Researcher: The target is a virion structural protein from Waedenswilvirus.

Target sequence: MTQITFKRGSTFAYRIEIPSSFKDGYFASWEVYAQLRQARNDQGDGLIANLTAEWDSLTKTRAVLIGHPVTKHWPLGEAELDIVFVSSDGFKVSSETITVKIERGITR

Starting nanobody: EVQLVESGGGVVQPGGSLRLSCVASRIIVSWTKMAWYRQTPGNQRDWLATIYAFGGTKYADSVKGRFTVSRDNAKNTVYLQMNSLRPEDTALYYCRDKVNQYWGQGTLVTVSS

In silico complex, binder last:
């Protein structure tokens, strides 16, 4: 999944699958983090939110669950996120970038 | 302006128990990763326990089996139950929101006969 279309005001909640080439539990003991930022950055760093990012299972590590409960004030337009994986030894890797198009909801 | 306010620290004899509380404002504890740390003078803060948004928990080896992290979502509060306390558990205890990078001010625990 490299693109998400999201209507602001909804709960932001997505499951990001780990590629099957990684065995179950490959990322055991790794922590995950995610941020959502505006793709166009005219002012400052464009941070929209620190997303909650957590493993679906601490032992199997098959997917990262990302989310945020309050989105009604998020800026409309193109945003981006990635997931940072941090090992217990402090080694860090990033996922590919996911594009998020933030749209206005109709039901209010 | 997120605030995390720890309480419940005090003086206790070795082998005793204390329950620390961390009351959060302007964040929802069930939607973030909350953690407990402690610090002795001249040292870095040591991680102790994490409670994840989905409810899972993780502990440092030094406290596993003696400390339990939990939360009450209705009170927006995270707890650290500390049992079988030892003099080396004497420290300033902090809660932390790991997603948003906020710290509390700390609550002092002294384990002494």
């Amino acid at each position: 999944m490299t693109q998400i279309t999201f209507k602001r005001g909804s709960t932001f909640a997505y499951r990001i699958e780990i590629p099957s080439s990684f065995k179950d539990g490959y990322f055991a003991s790794w922590e995950v983090y995610a941020q959502l930022r505006q793709a166009r950055n005219d002012q400052g760093d464009g941070l929209i939110a620190n997303l909650t990012a957590e493993w679906d299972s601490l032992t199997k590590t098959r997917a990262v669950l990302i989310g945020h409960p309050v989105t009604k004030h998020w800026p409309l337009g193109e945003a981006e996120l990635d997931i940072v994986f941090v090992s217990s030894d402090g080694f860090k890797v990033s996922s590919e970038t996911i594009t998020v198009k933030i749209e206005r909801g109709i039901t209010r | 302006e997120v605030q995390l306010v720890e309480s419940g620290g005090g003086v206790v004899q070795p082998g005793g128990s204390l329950r620390l509380s961390c009351v959060a404002s302007r964040i929802i504890v069930s939607w973030t990763k909350m953690a407990w740390y402690r610090q002795t003078p001249g040292n870095q803060r040591d991680w102790l326990a994490t409670i994840y948004a989905f409810g899972g928990t993780k502990y440092a080896d030094s406290v596993k089996g003696r400390f339990t992290v939990s939360r009450d979502n209705a009170k927006n509060t995270v707890y650290l139950q500390m049992n079988s306390l030892r003099p080396e558990d004497t420290a300033l205890y902090y809660c932390r929101d790991k997603v948003n990078q906020y710290w509390g001010q700390g609550t002092l625990v002294t384990v002494s006969s």

Modeller: All structures and outcomes here come from computed predictions, not from measurements.

Researcher: Numbering sequentially along each chain, if W31Y and A53D were made in the binder, would binding suffer?

Modeller: Yes, predicted binding suffers greatly. In the starting design, our first template, Trp31 in CDR1 packs against the target's Thr11, Gly67, His68 and Pro69, while Ala53 in CDR2 makes a backbone hydrogen bond to the target's Glu54. The variant has no reliable pose. Tyrosine may cover that patch less well, or aspartate may repel Glu54, but the effects cannot be separated.

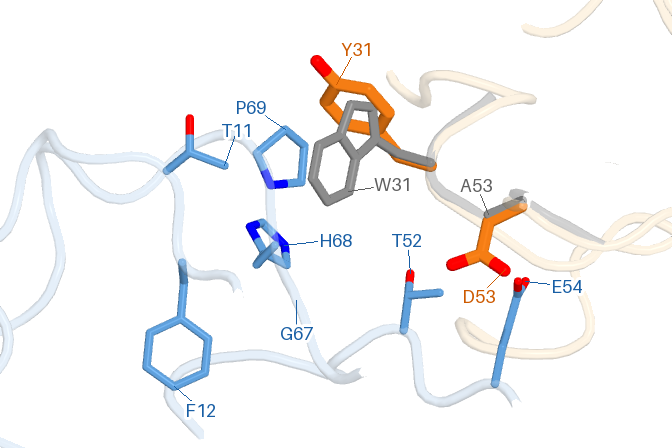
W31Y and A53D laid onto the template's pose, with old side chains gray, new ones orange and target residues, including Glu54, His68 and Pro69, blue. The close-ups each come from a single predicted structure, whose polar contacts are dashed; the discussion ignores those that don't recur across predictions.

Researcher: Do T32H and F54R disrupt association with the target?

Modeller: Yes, modelled association is severely disrupted. The binder's Thr32 only grazes the target, but its Phe54 rests against the target's Glu54 and forms a backbone hydrogen bond with it. No dependable pose emerges, so losing the aromatic ring and crowding position 32 are both only possible explanations.

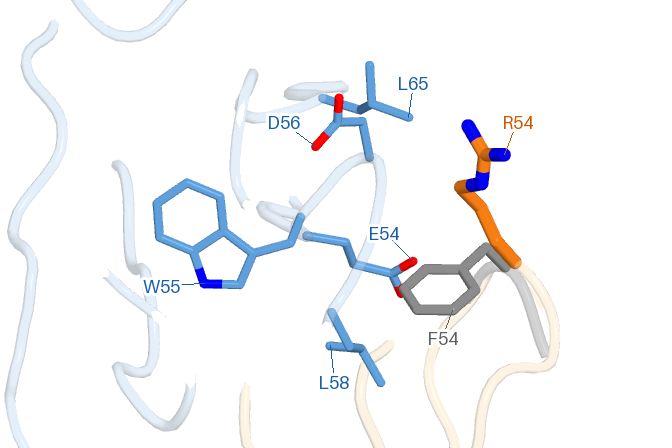
F54R beside the target's Glu54, Asp56, Leu58 and Leu65.

Researcher: Does the variant with A53R and G55T bind more tightly than the template?

Modeller: Yes, it is predicted to bind far more tightly, and it becomes the template. Arg53 keeps the backbone bond to the target's Glu54 and adds packing on Thr52. The binder's Gly55 had no stable contact, whereas Thr55 hydrogen-bonds to Glu54 through backbone and side chain and touches the target's Asp56. Either substitution could contribute.

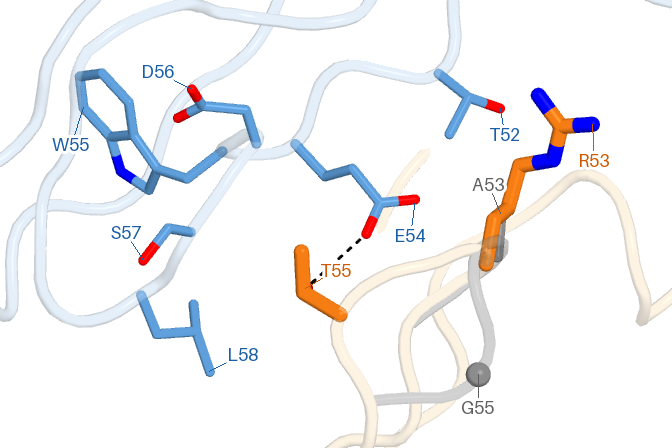
G55T and A53R near the target's Thr52, Glu54 and Asp56, with the old binder laid onto the new pose.

Researcher: Would binding suffer with T32S and R53A?

Modeller: No, predicted binding improves, and both carry forward. Ser32, like threonine, only brushes the target. Ala53 gives up arginine's packing on the target's Thr52 but keeps the backbone bond. The binder's Phe54 now reaches Thr52 and its Lys33 packs on Glu54, although its Tyr52 and Thr55 lose hydrogen bonds. These mixed changes do not clearly explain the gain, but arginine is evidently dispensable.

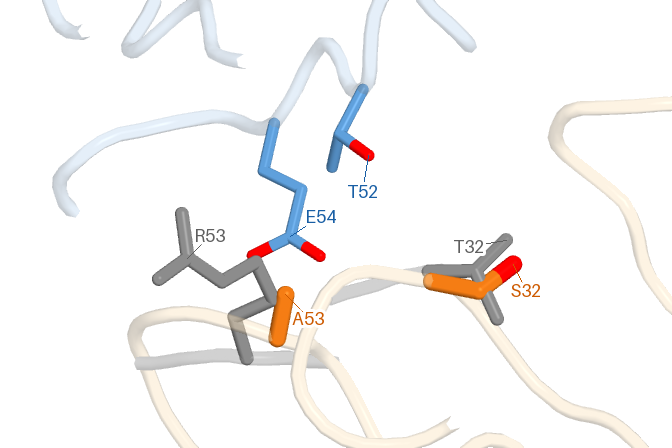
R53A and T32S beside the target's Thr52 and Glu54.

Researcher: Does F54W disrupt the association?

Modeller: No, association is promoted in the prediction, and this is the new template. Tryptophan keeps phenylalanine's contacts with the target's Thr52, Glu54 and Leu65 and extends to Ile66. The binder's Thr55 also regains its hydrogen bonds to Glu54 and adds one to the backbone of the target's Trp55. The larger ring probably covers this strand surface better and may settle the loop.

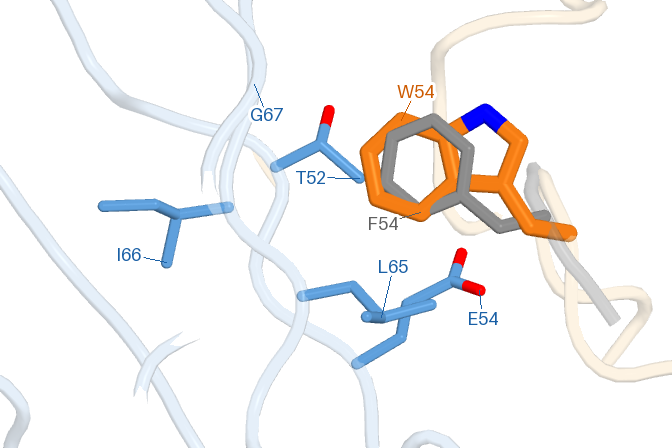
F54W with the target's Thr52, Glu54, Leu65 and Ile66.

Researcher: Does the T55R variant bind more tightly?

Modeller: No, computed binding is weaker, so the template stays. Thr55 bonds to the target's Glu54 and Trp55 and packs on Ser57 and Leu58. Arginine trades all that for packing and a hydrogen bond at the target's Asp56, and the binder's Lys33 loses its salt bridge to Glu31. Despite the acidic neighbours, a long positive side chain seems to fit poorly.

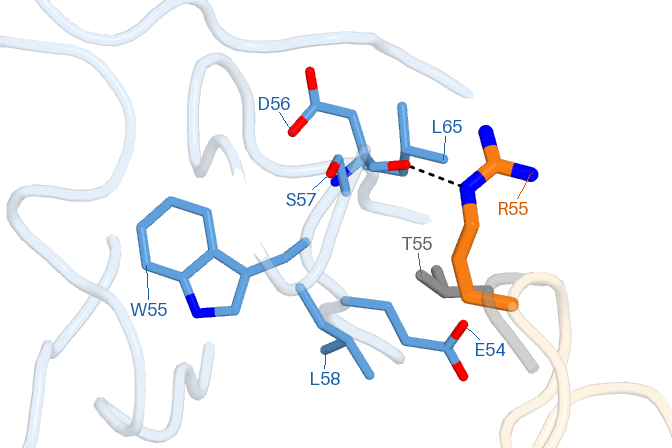
T55R among the target's Glu54, Trp55, Asp56, Ser57 and Leu58.

Researcher: If I28M were made, would binding suffer?

Modeller: No, it is expected to hold steady. Isoleucine and methionine at this CDR1 position both lie against the target's Pro69, so either hydrophobic shape appears adequate. The template keeps Ile28.

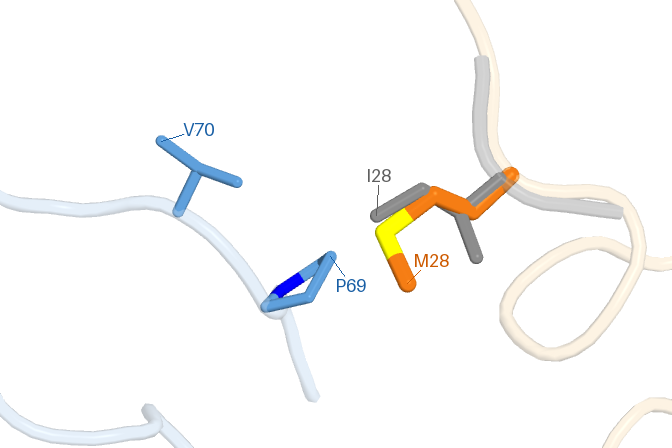
I28M next to the target's Pro69 and Val70.

Researcher: Does K98R disrupt association?

Modeller: No, predicted association is about the same. Lys98 in CDR3 forms a salt bridge with the target's Glu31. Arginine instead packs against Glu31 and hydrogen-bonds to the target's Tyr33, apparently an even exchange. Lysine stays.

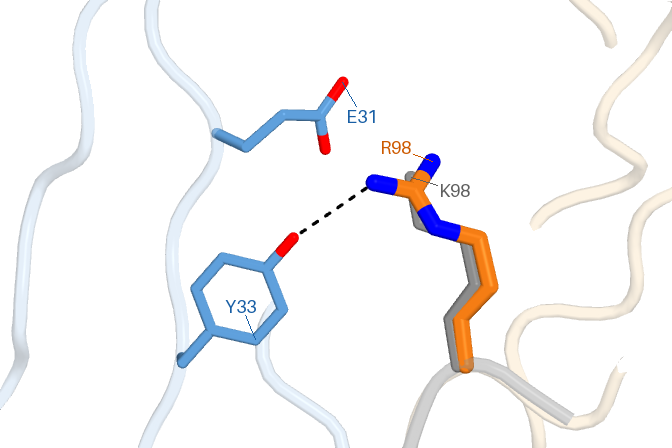
K98R with the target's Glu31 and Tyr33.

Researcher: Does combining A53T and Q101F give tighter binding?

Modeller: No, modelled binding is weaker, and neither is kept. Thr53 adds a side-chain hydrogen bond to the target's Glu54, and Phe101 in CDR3 packs on the target's Tyr33, which glutamine scarcely reached. However, the binder's Thr55 loses its bonds to Glu54. The threonines may compete for that partner, though Phe101 could also be responsible.

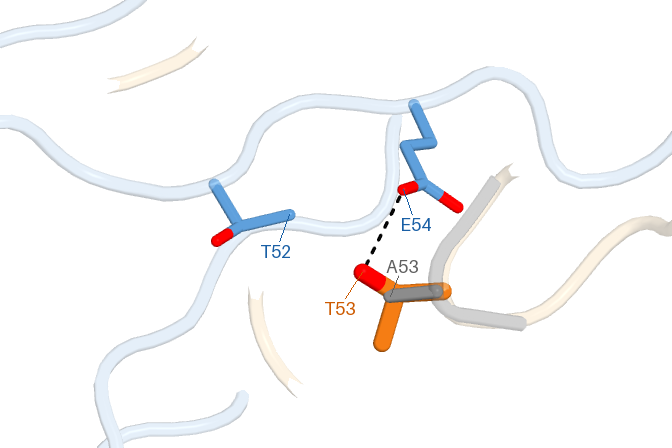
A53T beside the target's Thr52 and Glu54.

Researcher: Would binding suffer with Y52N and K58R?

Modeller: Yes, it is predicted to suffer, leaving the template unchanged. The binder's Tyr52 lies against the target's Glu54 and Leu58, while asparagine reaches only Glu54. Arg58 gains a salt bridge to the target's Glu31 and packs on Leu58, which lysine hardly touched. Yet the binder's Lys33 and Thr55 lose hydrogen bonds to the backbone of Val32 and Trp55, respectively. The new charge pair apparently cannot offset the losses.

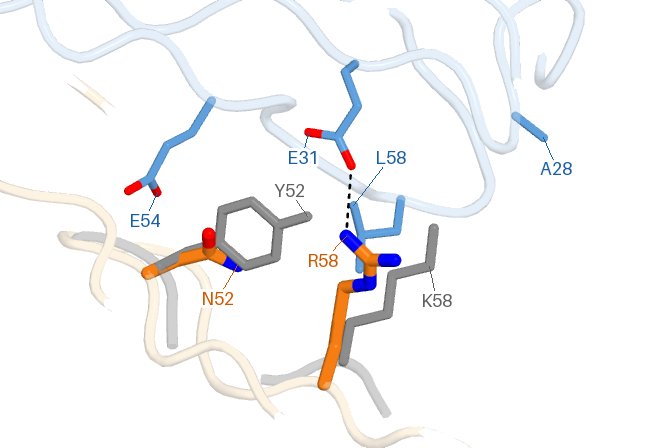
Y52N and K58R near the target's Glu31, Glu54 and Leu58.

Researcher: Do Y52W and W54S disrupt association?

Modeller: Yes, computed association is much weaker, so both are dropped. Trp52 keeps tyrosine's contacts. Ser54 hydrogen-bonds to the target's Glu54 but gives up the ring's packing on Thr52, Glu54, Leu65 and Ile66, and the binder's Lys33 loses its salt bridge. The lost packing is a plausible cause, although Trp52 is not tested alone.

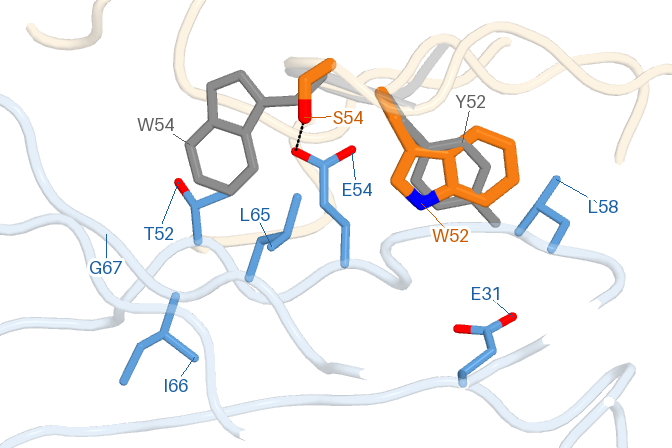
W54S and Y52W with the target's Thr52, Glu54, Leu58, Leu65 and Ile66.

Researcher: Does the T55V variant bind more tightly than the template?

Modeller: No, predicted binding is essentially unchanged, and Thr55 stays. Valine lacks threonine's hydrogen bonds but packs on the target's Glu54, Asp56 and Leu58. Since the two have similar shapes and arginine fares worse, compact bulk may matter more here than the hydroxyl.

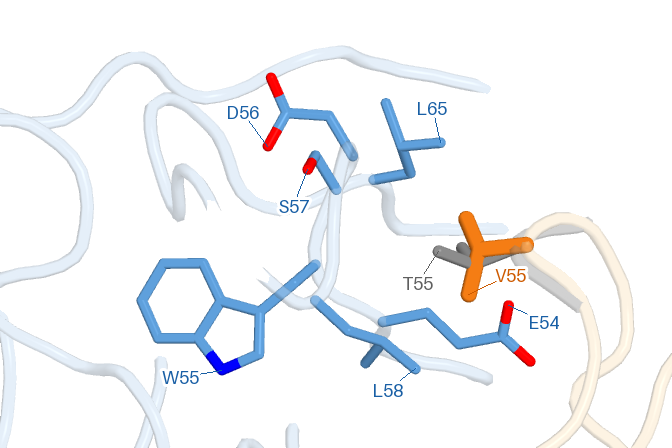
T55V beside the target's Glu54, Asp56 and Leu58.

Researcher: If W54E and V99S were made, would binding suffer?

Modeller: Yes, heavily in the prediction, and the variant is set aside with no trustworthy pose. It removes the Trp54 ring and, in CDR3, the Val99 side chain that packs on the target's Asn50 and Thr52. Losing nonpolar contact at both sites could explain this, as could placing a negative charge near the target's Glu54.

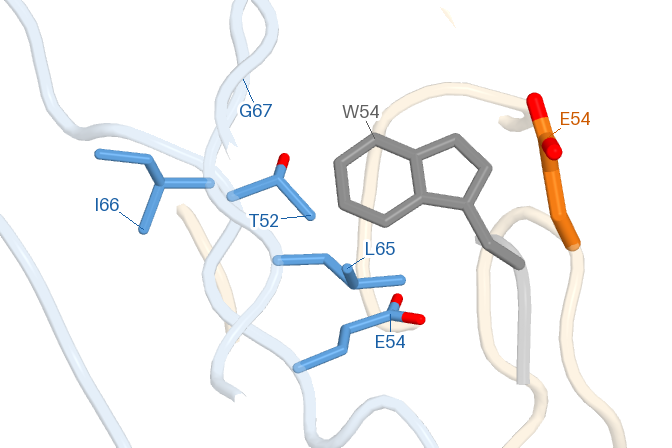
W54E laid onto the template's pose, near the target's Thr52, Glu54, Leu65 and Ile66.

Researcher: Does V99R alone disrupt association?

Modeller: Yes, modelled association is severely disrupted, so Val99 remains. Arginine still touches the target's Asn50 and Thr52, adds Leu51, and hydrogen-bonds to His68 and the Asn50 backbone. Those added contacts do not explain the loss. Perhaps confining a large charged group in a site suited to valine costs more than they return.

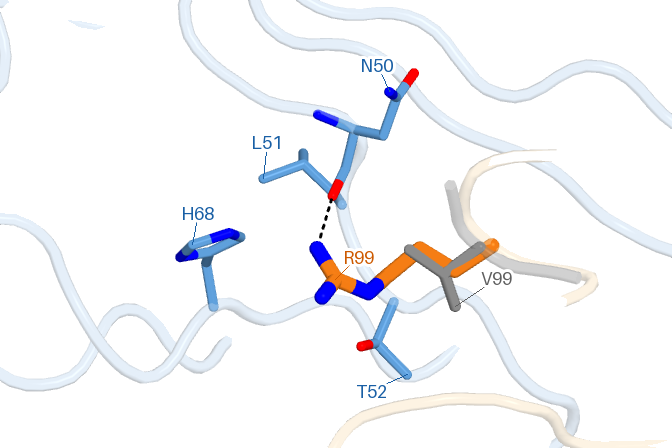
V99R among the target's Asn50, Leu51, Thr52 and His68.

Researcher: Does the variant with S32Y and Y52D bind more tightly?

Modeller: No, binding is predicted to be far weaker, with no convincing pose, and the template stands. Tyrosine may crowd the spot where Ser32 skims the target's Thr52 and Glu54. Aspartate removes the Tyr52 ring from the target's Glu54 and Leu58 and brings negative charge to an acidic area. Either could be the cause.

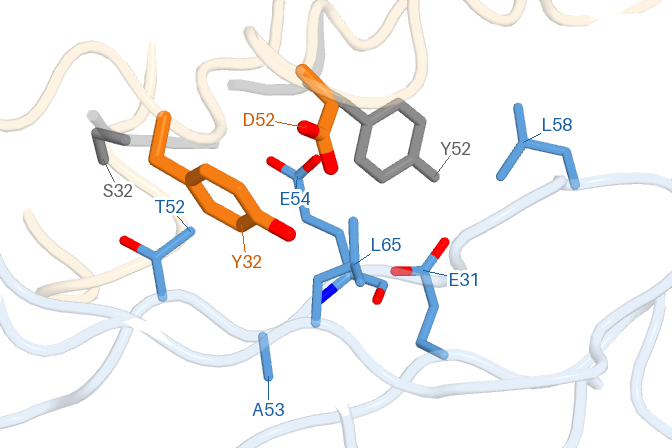
S32Y and Y52D laid onto the template's pose, near the target's Glu31, Thr52, Glu54 and Leu58.

Researcher: Would binding suffer with K33V and T55W?

Modeller: Yes, predicted binding falls sharply, and neither is adopted. Lys33 in CDR1 forms a salt bridge with the target's Glu31 and hydrogen-bonds to the backbone of Val32 and Ala53, whereas valine keeps only the packing on Glu54. The binder's Trp55 retains the backbone bond to Glu54 and packing on Leu58 but loses threonine's other contacts. Both sites give something up, so neither takes sole blame.

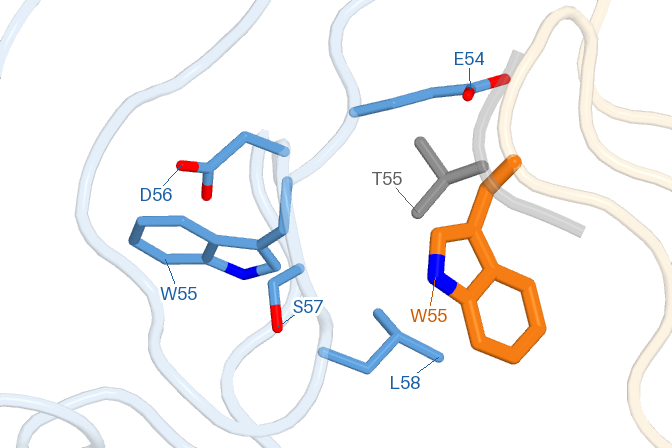
T55W with the target's Glu54, Trp55, Ser57 and Leu58.

Researcher: Which design is best overall?

Modeller: The template carrying T32S, F54W and G55T, which has a confidently modelled interface and is predicted to bind far better than the start.

Final sequence: EVQLVESGGGVVQPGGSLRLSCVASRIIVSWSKMAWYRQTPGNQRDWLATIYAWTGTKYADSVKGRFTVSRDNAKNTVYLQMNSLRPEDTALYYCRDKVNQYWGQGTLVTVSS

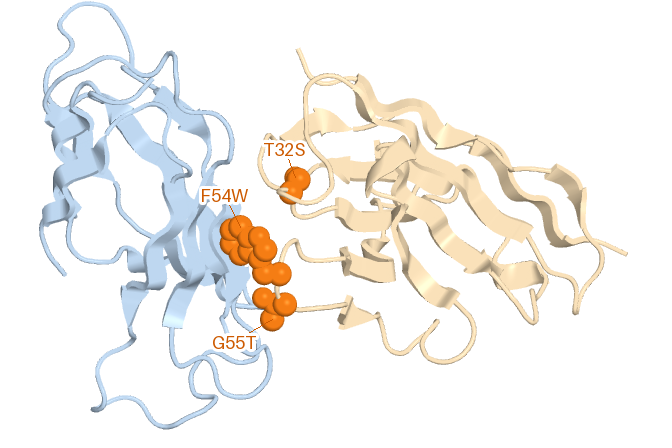
The final complex, with the target pale blue, the binder pale orange and side chains that differ from the start as orange spheres.

Researcher: What does this target want from a binder?

Modeller: The predictions favor aromatic packing alongside backbone hydrogen bonds to the target's Thr52 and Glu54. The clearest preference is tryptophan at binder position 54, reaching Leu65 and Ile66. The binder's Trp31 covers the target's His68 and Pro69, its Tyr52 meets Leu58, and its Lys33 and Lys98 pair with Glu31. Positions 31, 33 and 52 change only in paired substitutions, so their requirements are less certain.

Compact side chains suit the other central binder positions: valine at 99, threonine or valine at 55, and probably serine at 32 and alanine at 53. Position 28 accepts methionine and 98 accepts arginine. The predictions argue against arginine at 55 or 99 and, more tentatively, against bulk at 32, acidic residues at 52 to 54, and changes that break Lys33's salt bridge.